Student: What is the target, and where does the binder sit?

Tutor: It is a putative nucleotidyltransferase from Thermus thermophilus, possibly just one domain. A nanobody sits against two helical stretches and their adjoining loops. Every structure and binding change here is a computer prediction, with nothing measured at the bench.

Student: These are the starting sequences, numbered sequentially along each chain.

Target: MATSLDRDKEAVLRALRPYLEGTGTRLFLFGSFARGEGRQASDLDLALLSPVPLKDLMPLLREALEEAPVVRRVDLVDLAEAEPAFRERVLSEGVLWAEF

Nanobody: EVQLQASGGGLVQAGGSLRLSCAASRSIADMILLGWYRQAPGKQRELVASIHRGGVIIYPDSVKGRFAISRDNAENTVYLQMNSLKPEDTAVYYCNTVDRSKERFWGQGTQVTVSS

Predicted complex (target, then binder):
Amino acid sequence: MATSLDRDKEAVLRALRPYLEGTGTRLFLFGSFARGEGRQASDLDLALLSPVPLKDLMPLLREALEEAPVVRRVDLVDLAEAEPAFRERVLSEGVLWAEF
Amino acid sequence: EVQLQASGGGLVQAGGSLRLSCAASRSIADMILLGWYRQAPGKQRELVASIHRGGVIIYPDSVKGRFAISRDNAENTVYLQMNSLKPEDTAVYYCNTVDRSKERFWGQGTQVTVSS
Repeated sequence: MATSLDRDKEAVLRALRPYLEGTGTRLFLFGSFARGEGRQASDLDLALLSPVPLKDLMPLLREALEEAPVVRRVDLVDLAEAEPAFRERVLSEGVLWAEF
Repeated sequence: EVQLQASGGGLVQAGGSLRLSCAASRSIADMILLGWYRQAPGKQRELVASIHRGGVIIYPDSVKGRFAISRDNAENTVYLQMNSLKPEDTAVYYCNTVDRSKERFWGQGTQVTVSS
């Protein structure tokens, strides 16, 4: 039996893969769910680390996630543009969901 | 289903240029992604260039400034202009589309060989 988070993961991957396949991008879950502290009302915090520049693609990726069947509010961060301390924390504490 | 026919590969000396073409069997105007990928022996297939809806174009650093993707909606054709070719660009090149149903279609590859 799949959990609510497992269903969210599947929906997220289905929404993003059309855009990210073959790019070498990694997707991480971070924040409360990655720490095992997530609640029903918690946001779904997602981060991308990509060897290709995603800045101009990010609006399309966020739009795809808004259209996906994910009930939770989803935040999507581009780690290439993030502060180094934040990027390091996500890489150390985050859960790898996919490599595209 | 979309059928894609890639052509324009060949043998070229380093520093040379080639132009690849990819003819689609139906309209490309509303595809969410038009792209070129390549695969060298023993390596995974990798993105070379893509056009996304809204005109967003992505290149990896390895080809940026040397390669240019373009499209001609009237002819249902996607192009890849490759300049300043290097031996490291040697690969089979594949065109690719993703339609509005998010289904991905691949063309047959065309070989590009860059000699030093």

How do they meet?

Tutor: The nanobody's CDR2 covers a largely hydrophobic patch of target Tyr19, Val52, Leu57 and Leu60, flanked by Asp56 and Glu63. CDR3 meets target Pro18 and Glu21, while framework Tyr37 and Leu47 hydrogen-bond to the backbone of target Glu21 and Gly22. This is our reference until a design improves on it.

Student: What do the nanobody substitutions Tyr59Thr and Val98Lys do?

Tutor: They are predicted to weaken binding greatly. Tyr59 in CDR2 only brushes target Pro53, and Val98 in CDR3 grazes target Pro18. The new design has no reliable pose. A charged lysine may fit poorly beside the proline ring, but the substitutions cannot be judged separately.

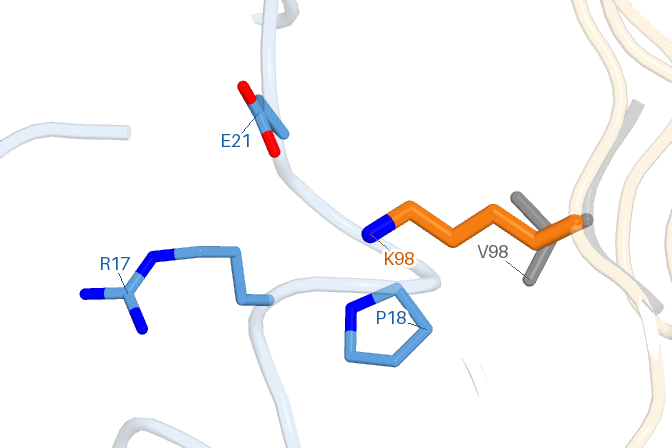
Val98Lys is shown near target Arg17, Pro18 and Glu21, with the old side chain gray, the new one orange and target residues blue. Dashes in these pictures mark polar contacts in a single prediction; the text goes by what most predictions agree on, which may be fewer bonds.

Student: What about Ile32Val in CDR1 with Arg104Ala in CDR3?

Tutor: Weaker binding is predicted. Val32 rests on target Tyr19, which isoleucine only skimmed, but alanine loses Arg104's hydrogen bond to the target Pro18 backbone and its packing against Glu21. That loss probably outweighs the gains, including a new salt bridge from nanobody Lys102 to target Glu67.

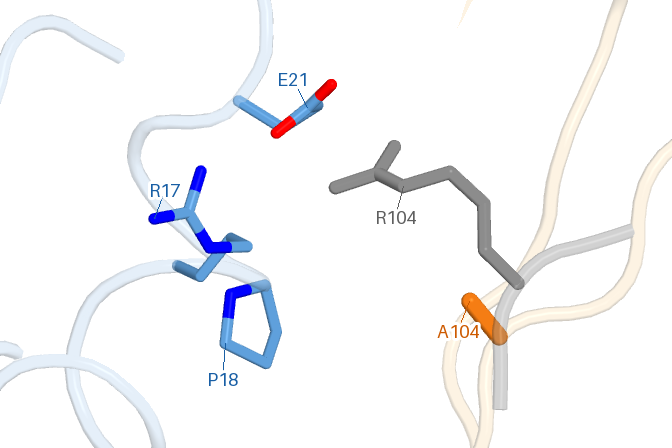
Arg104Ala is shown with target Arg17, Pro18 and Glu21.

Student: And Val56Asn with Lys102Ile?

Tutor: Predicted binding weakens sharply, and no dependable pose emerges. In the reference, Val56 of CDR2 lies against target Asp56 and Leu60, and Lys102 of CDR3 against target Pro18. A polar amide may suit the leucine poorly, though either substitution could be responsible.

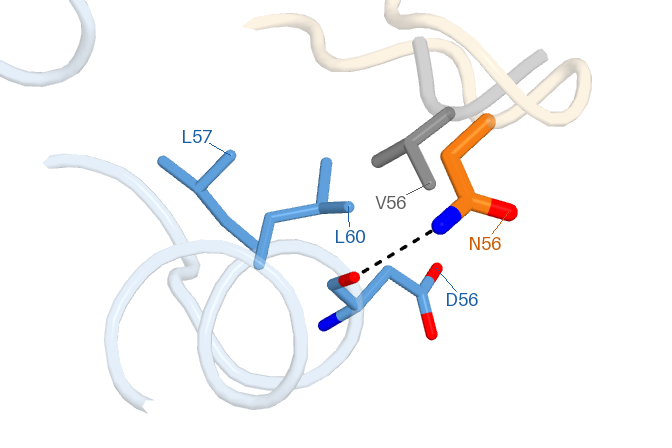
Val56Asn is shown with target Asp56, Leu57 and Leu60.

Student: How does Arg53Ser with Val56Pro fare?

Tutor: Predicted binding is essentially unchanged. Proline, also compact and nonpolar, keeps valine's contacts with target Asp56 and Leu60. Serine gives up Arg53's salt bridge to target Glu63 and most of its contact with Leu60, suggesting that this CDR2 arginine is dispensable.

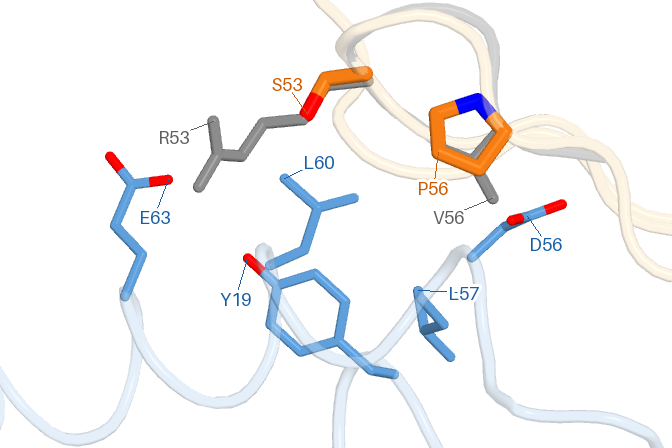
Val56Pro and Arg53Ser are shown with target Tyr19, Asp56, Leu57, Leu60 and Glu63.

Student: Suppose we take Arg53Tyr and Tyr59Leu.

Tutor: The prediction stays about level. Tyr53 loses the salt bridge and only grazes target Leu60, while Leu59 lightly touches target Val52 and Pro53. Both positions seem peripheral enough to accept different chemistry.

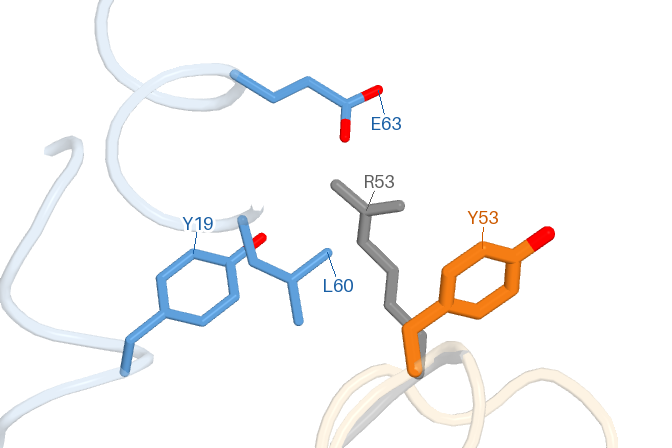
Arg53Tyr is shown with target Tyr19, Leu60 and Glu63.

Student: What happens with Val56Thr and Ile58Met?

Tutor: The pair is predicted to weaken binding. Met58 in CDR2 keeps isoleucine's contact with target Val52 and also reaches Leu57, but Thr56 retains only target Asp56, losing Leu60. Threonine trades one of valine's methyl groups for a hydroxyl, so reduced hydrophobic packing is a plausible cause.

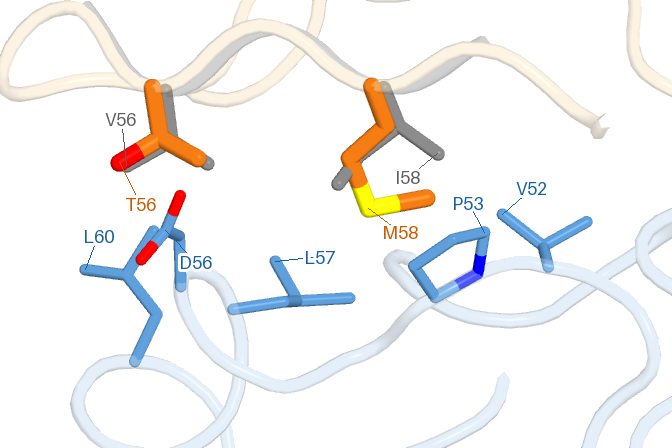
Ile58Met and Val56Thr are shown with target Val52, Pro53, Asp56, Leu57 and Leu60.

Student: And Arg53Trp with Arg104His?

Tutor: A large weakening of binding is predicted, with no trustworthy pose. Since position 53 tolerates serine and tyrosine, suspicion falls on His104, probably too short to reproduce arginine's hydrogen bond to target Pro18. Tryptophan's bulk could contribute too.

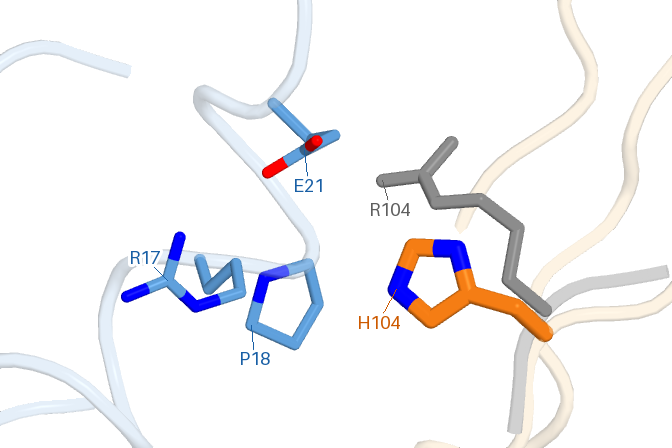
Arg104His is shown with target Arg17, Pro18 and Glu21.

Student: What do Val56Ala and Arg104Phe give?

Tutor: They are expected to weaken binding severely. Ala56 keeps target Asp56 but no longer reaches Leu60. Phe104 lies against target Arg17 and Pro18, yet its ring cannot donate arginine's hydrogen bond, and the Glu21 contact disappears. The new packing apparently cannot cover these combined losses.

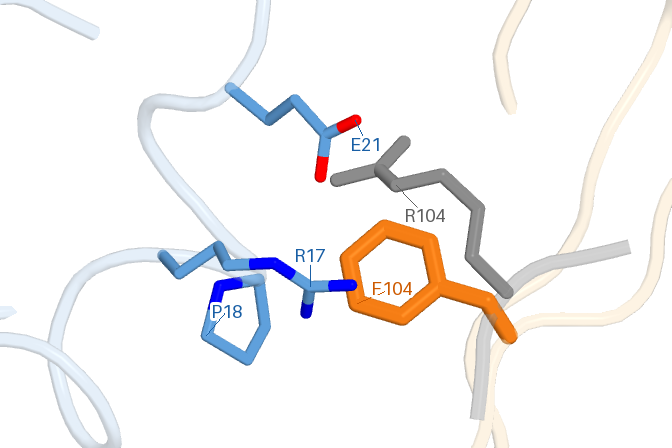
Arg104Phe is shown with target Arg17, Pro18 and Glu21.

Student: How about Leu33Glu with Gly55Arg?

Tutor: Binding is predicted to be much weaker. Leu33 in CDR1 skims target Pro18 and Tyr19, and glutamate skims only Pro18. Arg55 in CDR2 brushes target Leu60, where glycine had no stable contact. Such small contact changes do not explain the drop, though placing charges beside nonpolar residues may be costly.

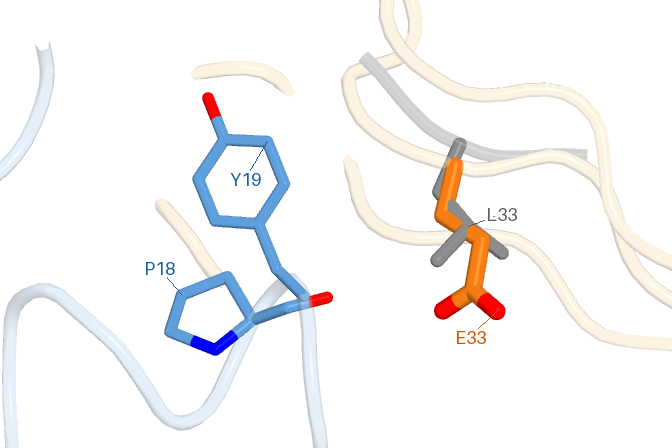
Leu33Glu is shown with target Pro18 and Tyr19.

Student: What of His52Phe and Arg53Gly?

Tutor: No real change in binding is predicted. Phe52 in CDR2 keeps histidine's contacts with target Tyr19 and Leu57 and adds Leu60, while Gly53 loses all of arginine's contacts. A gain and a loss may cancel, or both may be minor.

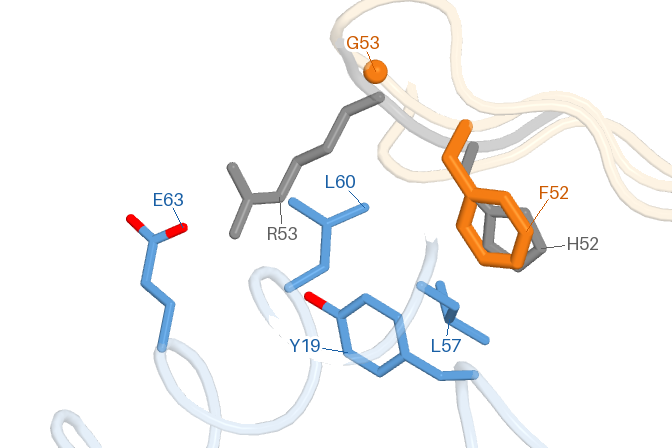
His52Phe and Arg53Gly are shown with target Tyr19, Leu57, Leu60 and Glu63.

Student: And Val56Ile with Ile58Glu?

Tutor: These are predicted to weaken binding greatly, leaving no credible pose. Isoleucine preserves the hydrophobic character of position 56. Glu58 is the likelier problem, putting a carboxylate where isoleucine packed against target Val52.

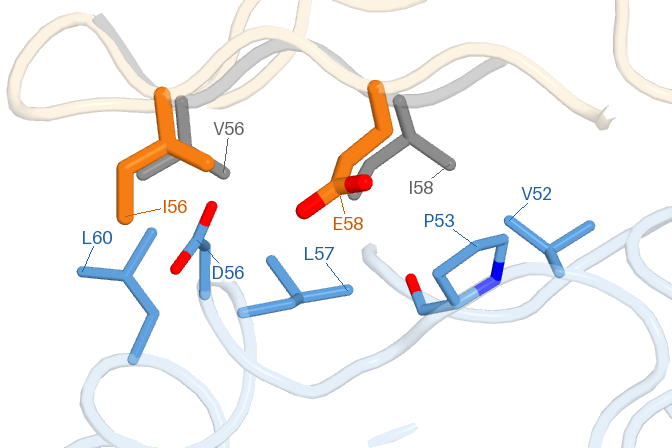
Ile58Glu and Val56Ile are shown with target Val52, Pro53, Asp56, Leu57 and Leu60.

Student: What follows from Ile32Tyr and Arg104Glu?

Tutor: Predicted binding weakens drastically, and the pose is uncertain. Glu104 cannot donate arginine's hydrogen bond to target Pro18 and may repel target Glu21. Tyr32 might also crowd Pro18 and Tyr19, which isoleucine touches lightly.

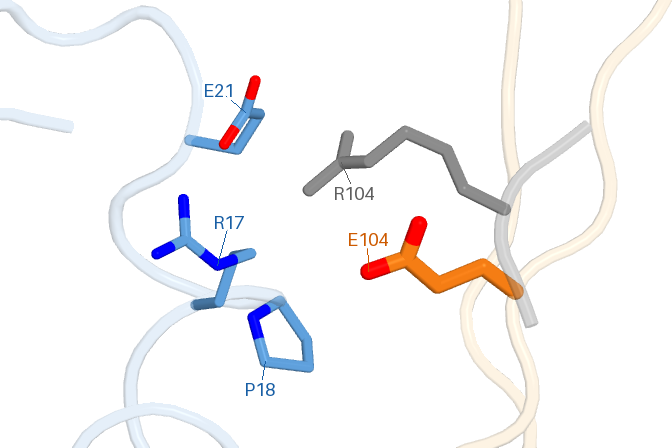
Arg104Glu is shown with target Arg17, Pro18 and Glu21.

Student: What about Val56Ile with Tyr59Glu?

Tutor: This design is predicted to strengthen binding and becomes the reference, carrying both substitutions forward. Ile56 keeps valine's contacts with target Asp56 and Leu60, and Glu59 merely grazes target Val52 and Pro53. On target Tyr19, nanobody Leu33 takes over from His52. The contacts offer no clear cause, but isoleucine's acceptance here points further toward Glu58 in the earlier pairing.

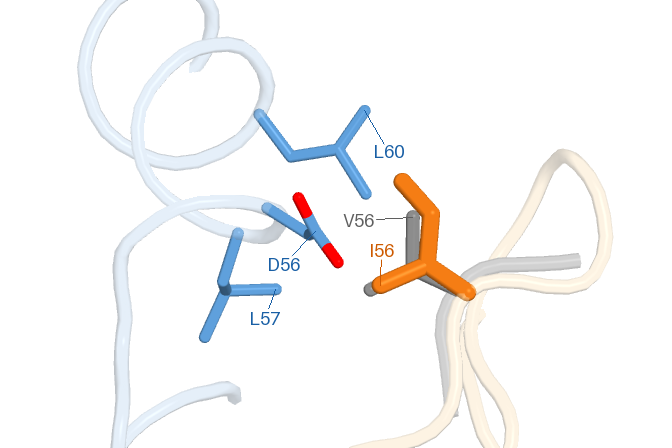
Val56Ile is shown with target Asp56, Leu57 and Leu60.

Student: From there, what do Ile56Thr and Arg104Ser do?

Tutor: They are predicted to weaken binding greatly, with no reliable pose. Threonine brings a hydroxyl to where isoleucine met target Asp56 and Leu60, and serine is probably too short for arginine's contacts with target Pro18 and Glu21. Both echo earlier setbacks, so neither takes sole blame.

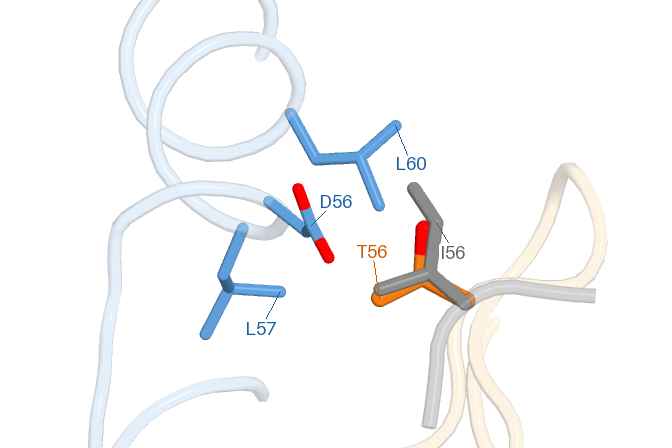
Ile56Thr is shown with target Asp56, Leu57 and Leu60.

Student: And His52Phe with Gly55Asp?

Tutor: Stronger binding is predicted, and both join the reference. His52 packed only against target Leu57, whereas phenylalanine spans Tyr19, Leu57 and Leu60. Asp55, like glycine, makes no lasting target contact. The nonpolar ring is an appealing explanation, but it brought no net gain alongside Arg53Gly, so its benefit may depend on its neighbors.

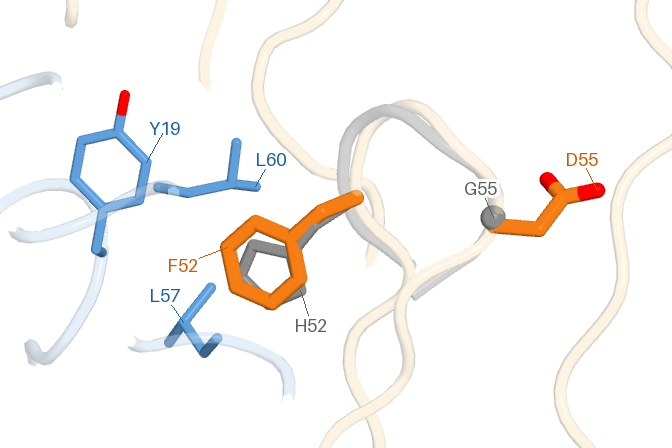
His52Phe and Gly55Asp are shown with target Tyr19, Leu57 and Leu60.

Student: How do Leu33Gln and Ile56Val fare?

Tutor: The pair is predicted to strengthen binding, and both are kept. Val56 touches target Asp56, Leu57 and Leu60, just as isoleucine does in the reference. Gln33 grazes target Pro18 and loses leucine's light touch on Tyr19. Meanwhile, nanobody Ile32 and Val98 settle onto Pro18, and Arg104 regains contact with target Glu21, so the gain may come from better seating overall.

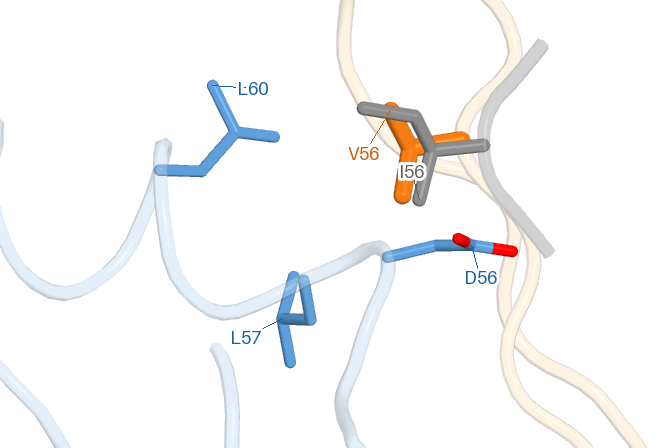
Ile56Val is shown with target Asp56, Leu57 and Leu60.

Student: Which design is best overall?

Tutor: That last one, with a confidently modelled interface and much stronger predicted binding than the start. It carries Leu33Gln, His52Phe, Gly55Asp and Tyr59Glu, with position 56 back at valine.

Final nanobody: EVQLQASGGGLVQAGGSLRLSCAASRSIADMIQLGWYRQAPGKQRELVASIFRGDVIIEPDSVKGRFAISRDNAENTVYLQMNSLKPEDTAVYYCNTVDRSKERFWGQGTQVTVSS

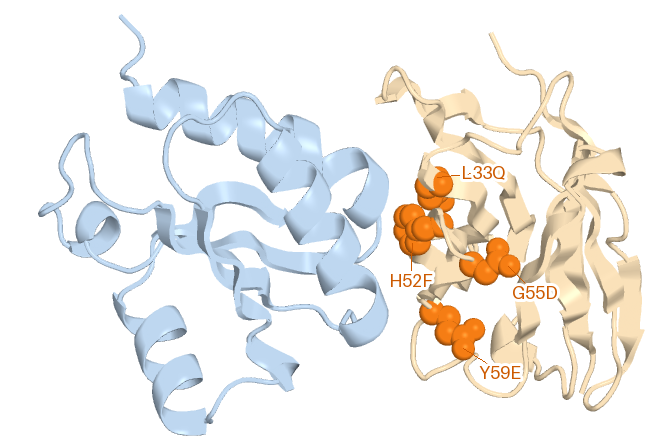
The whole final complex is shown with the target pale blue, the nanobody pale orange and side chains that differ from the start as orange spheres.

Student: So what does this target want from a binder?

Tutor: The predictions favor nonpolar CDR2 side chains over target Tyr19, Val52, Leu57 and Leu60: phenylalanine at nanobody position 52, valine or isoleucine at 56, and isoleucine at 58. They also favor Arg104, which hydrogen-bonds to the target Pro18 backbone; every design replacing it has weaker predicted binding. Nanobody Ile32, Val98 and Lys102 surround that proline, and framework Tyr37 holds the target Glu21 backbone.

Positions 53 and 59 look more permissive, and the salt bridge to target Glu63 seems optional. The predictions argue against alanine or polar residues at 56 and a negative charge at 58, and more tentatively against Glu33, Arg55 and Lys98. Because substitutions come in pairs, each individual preference remains an inference.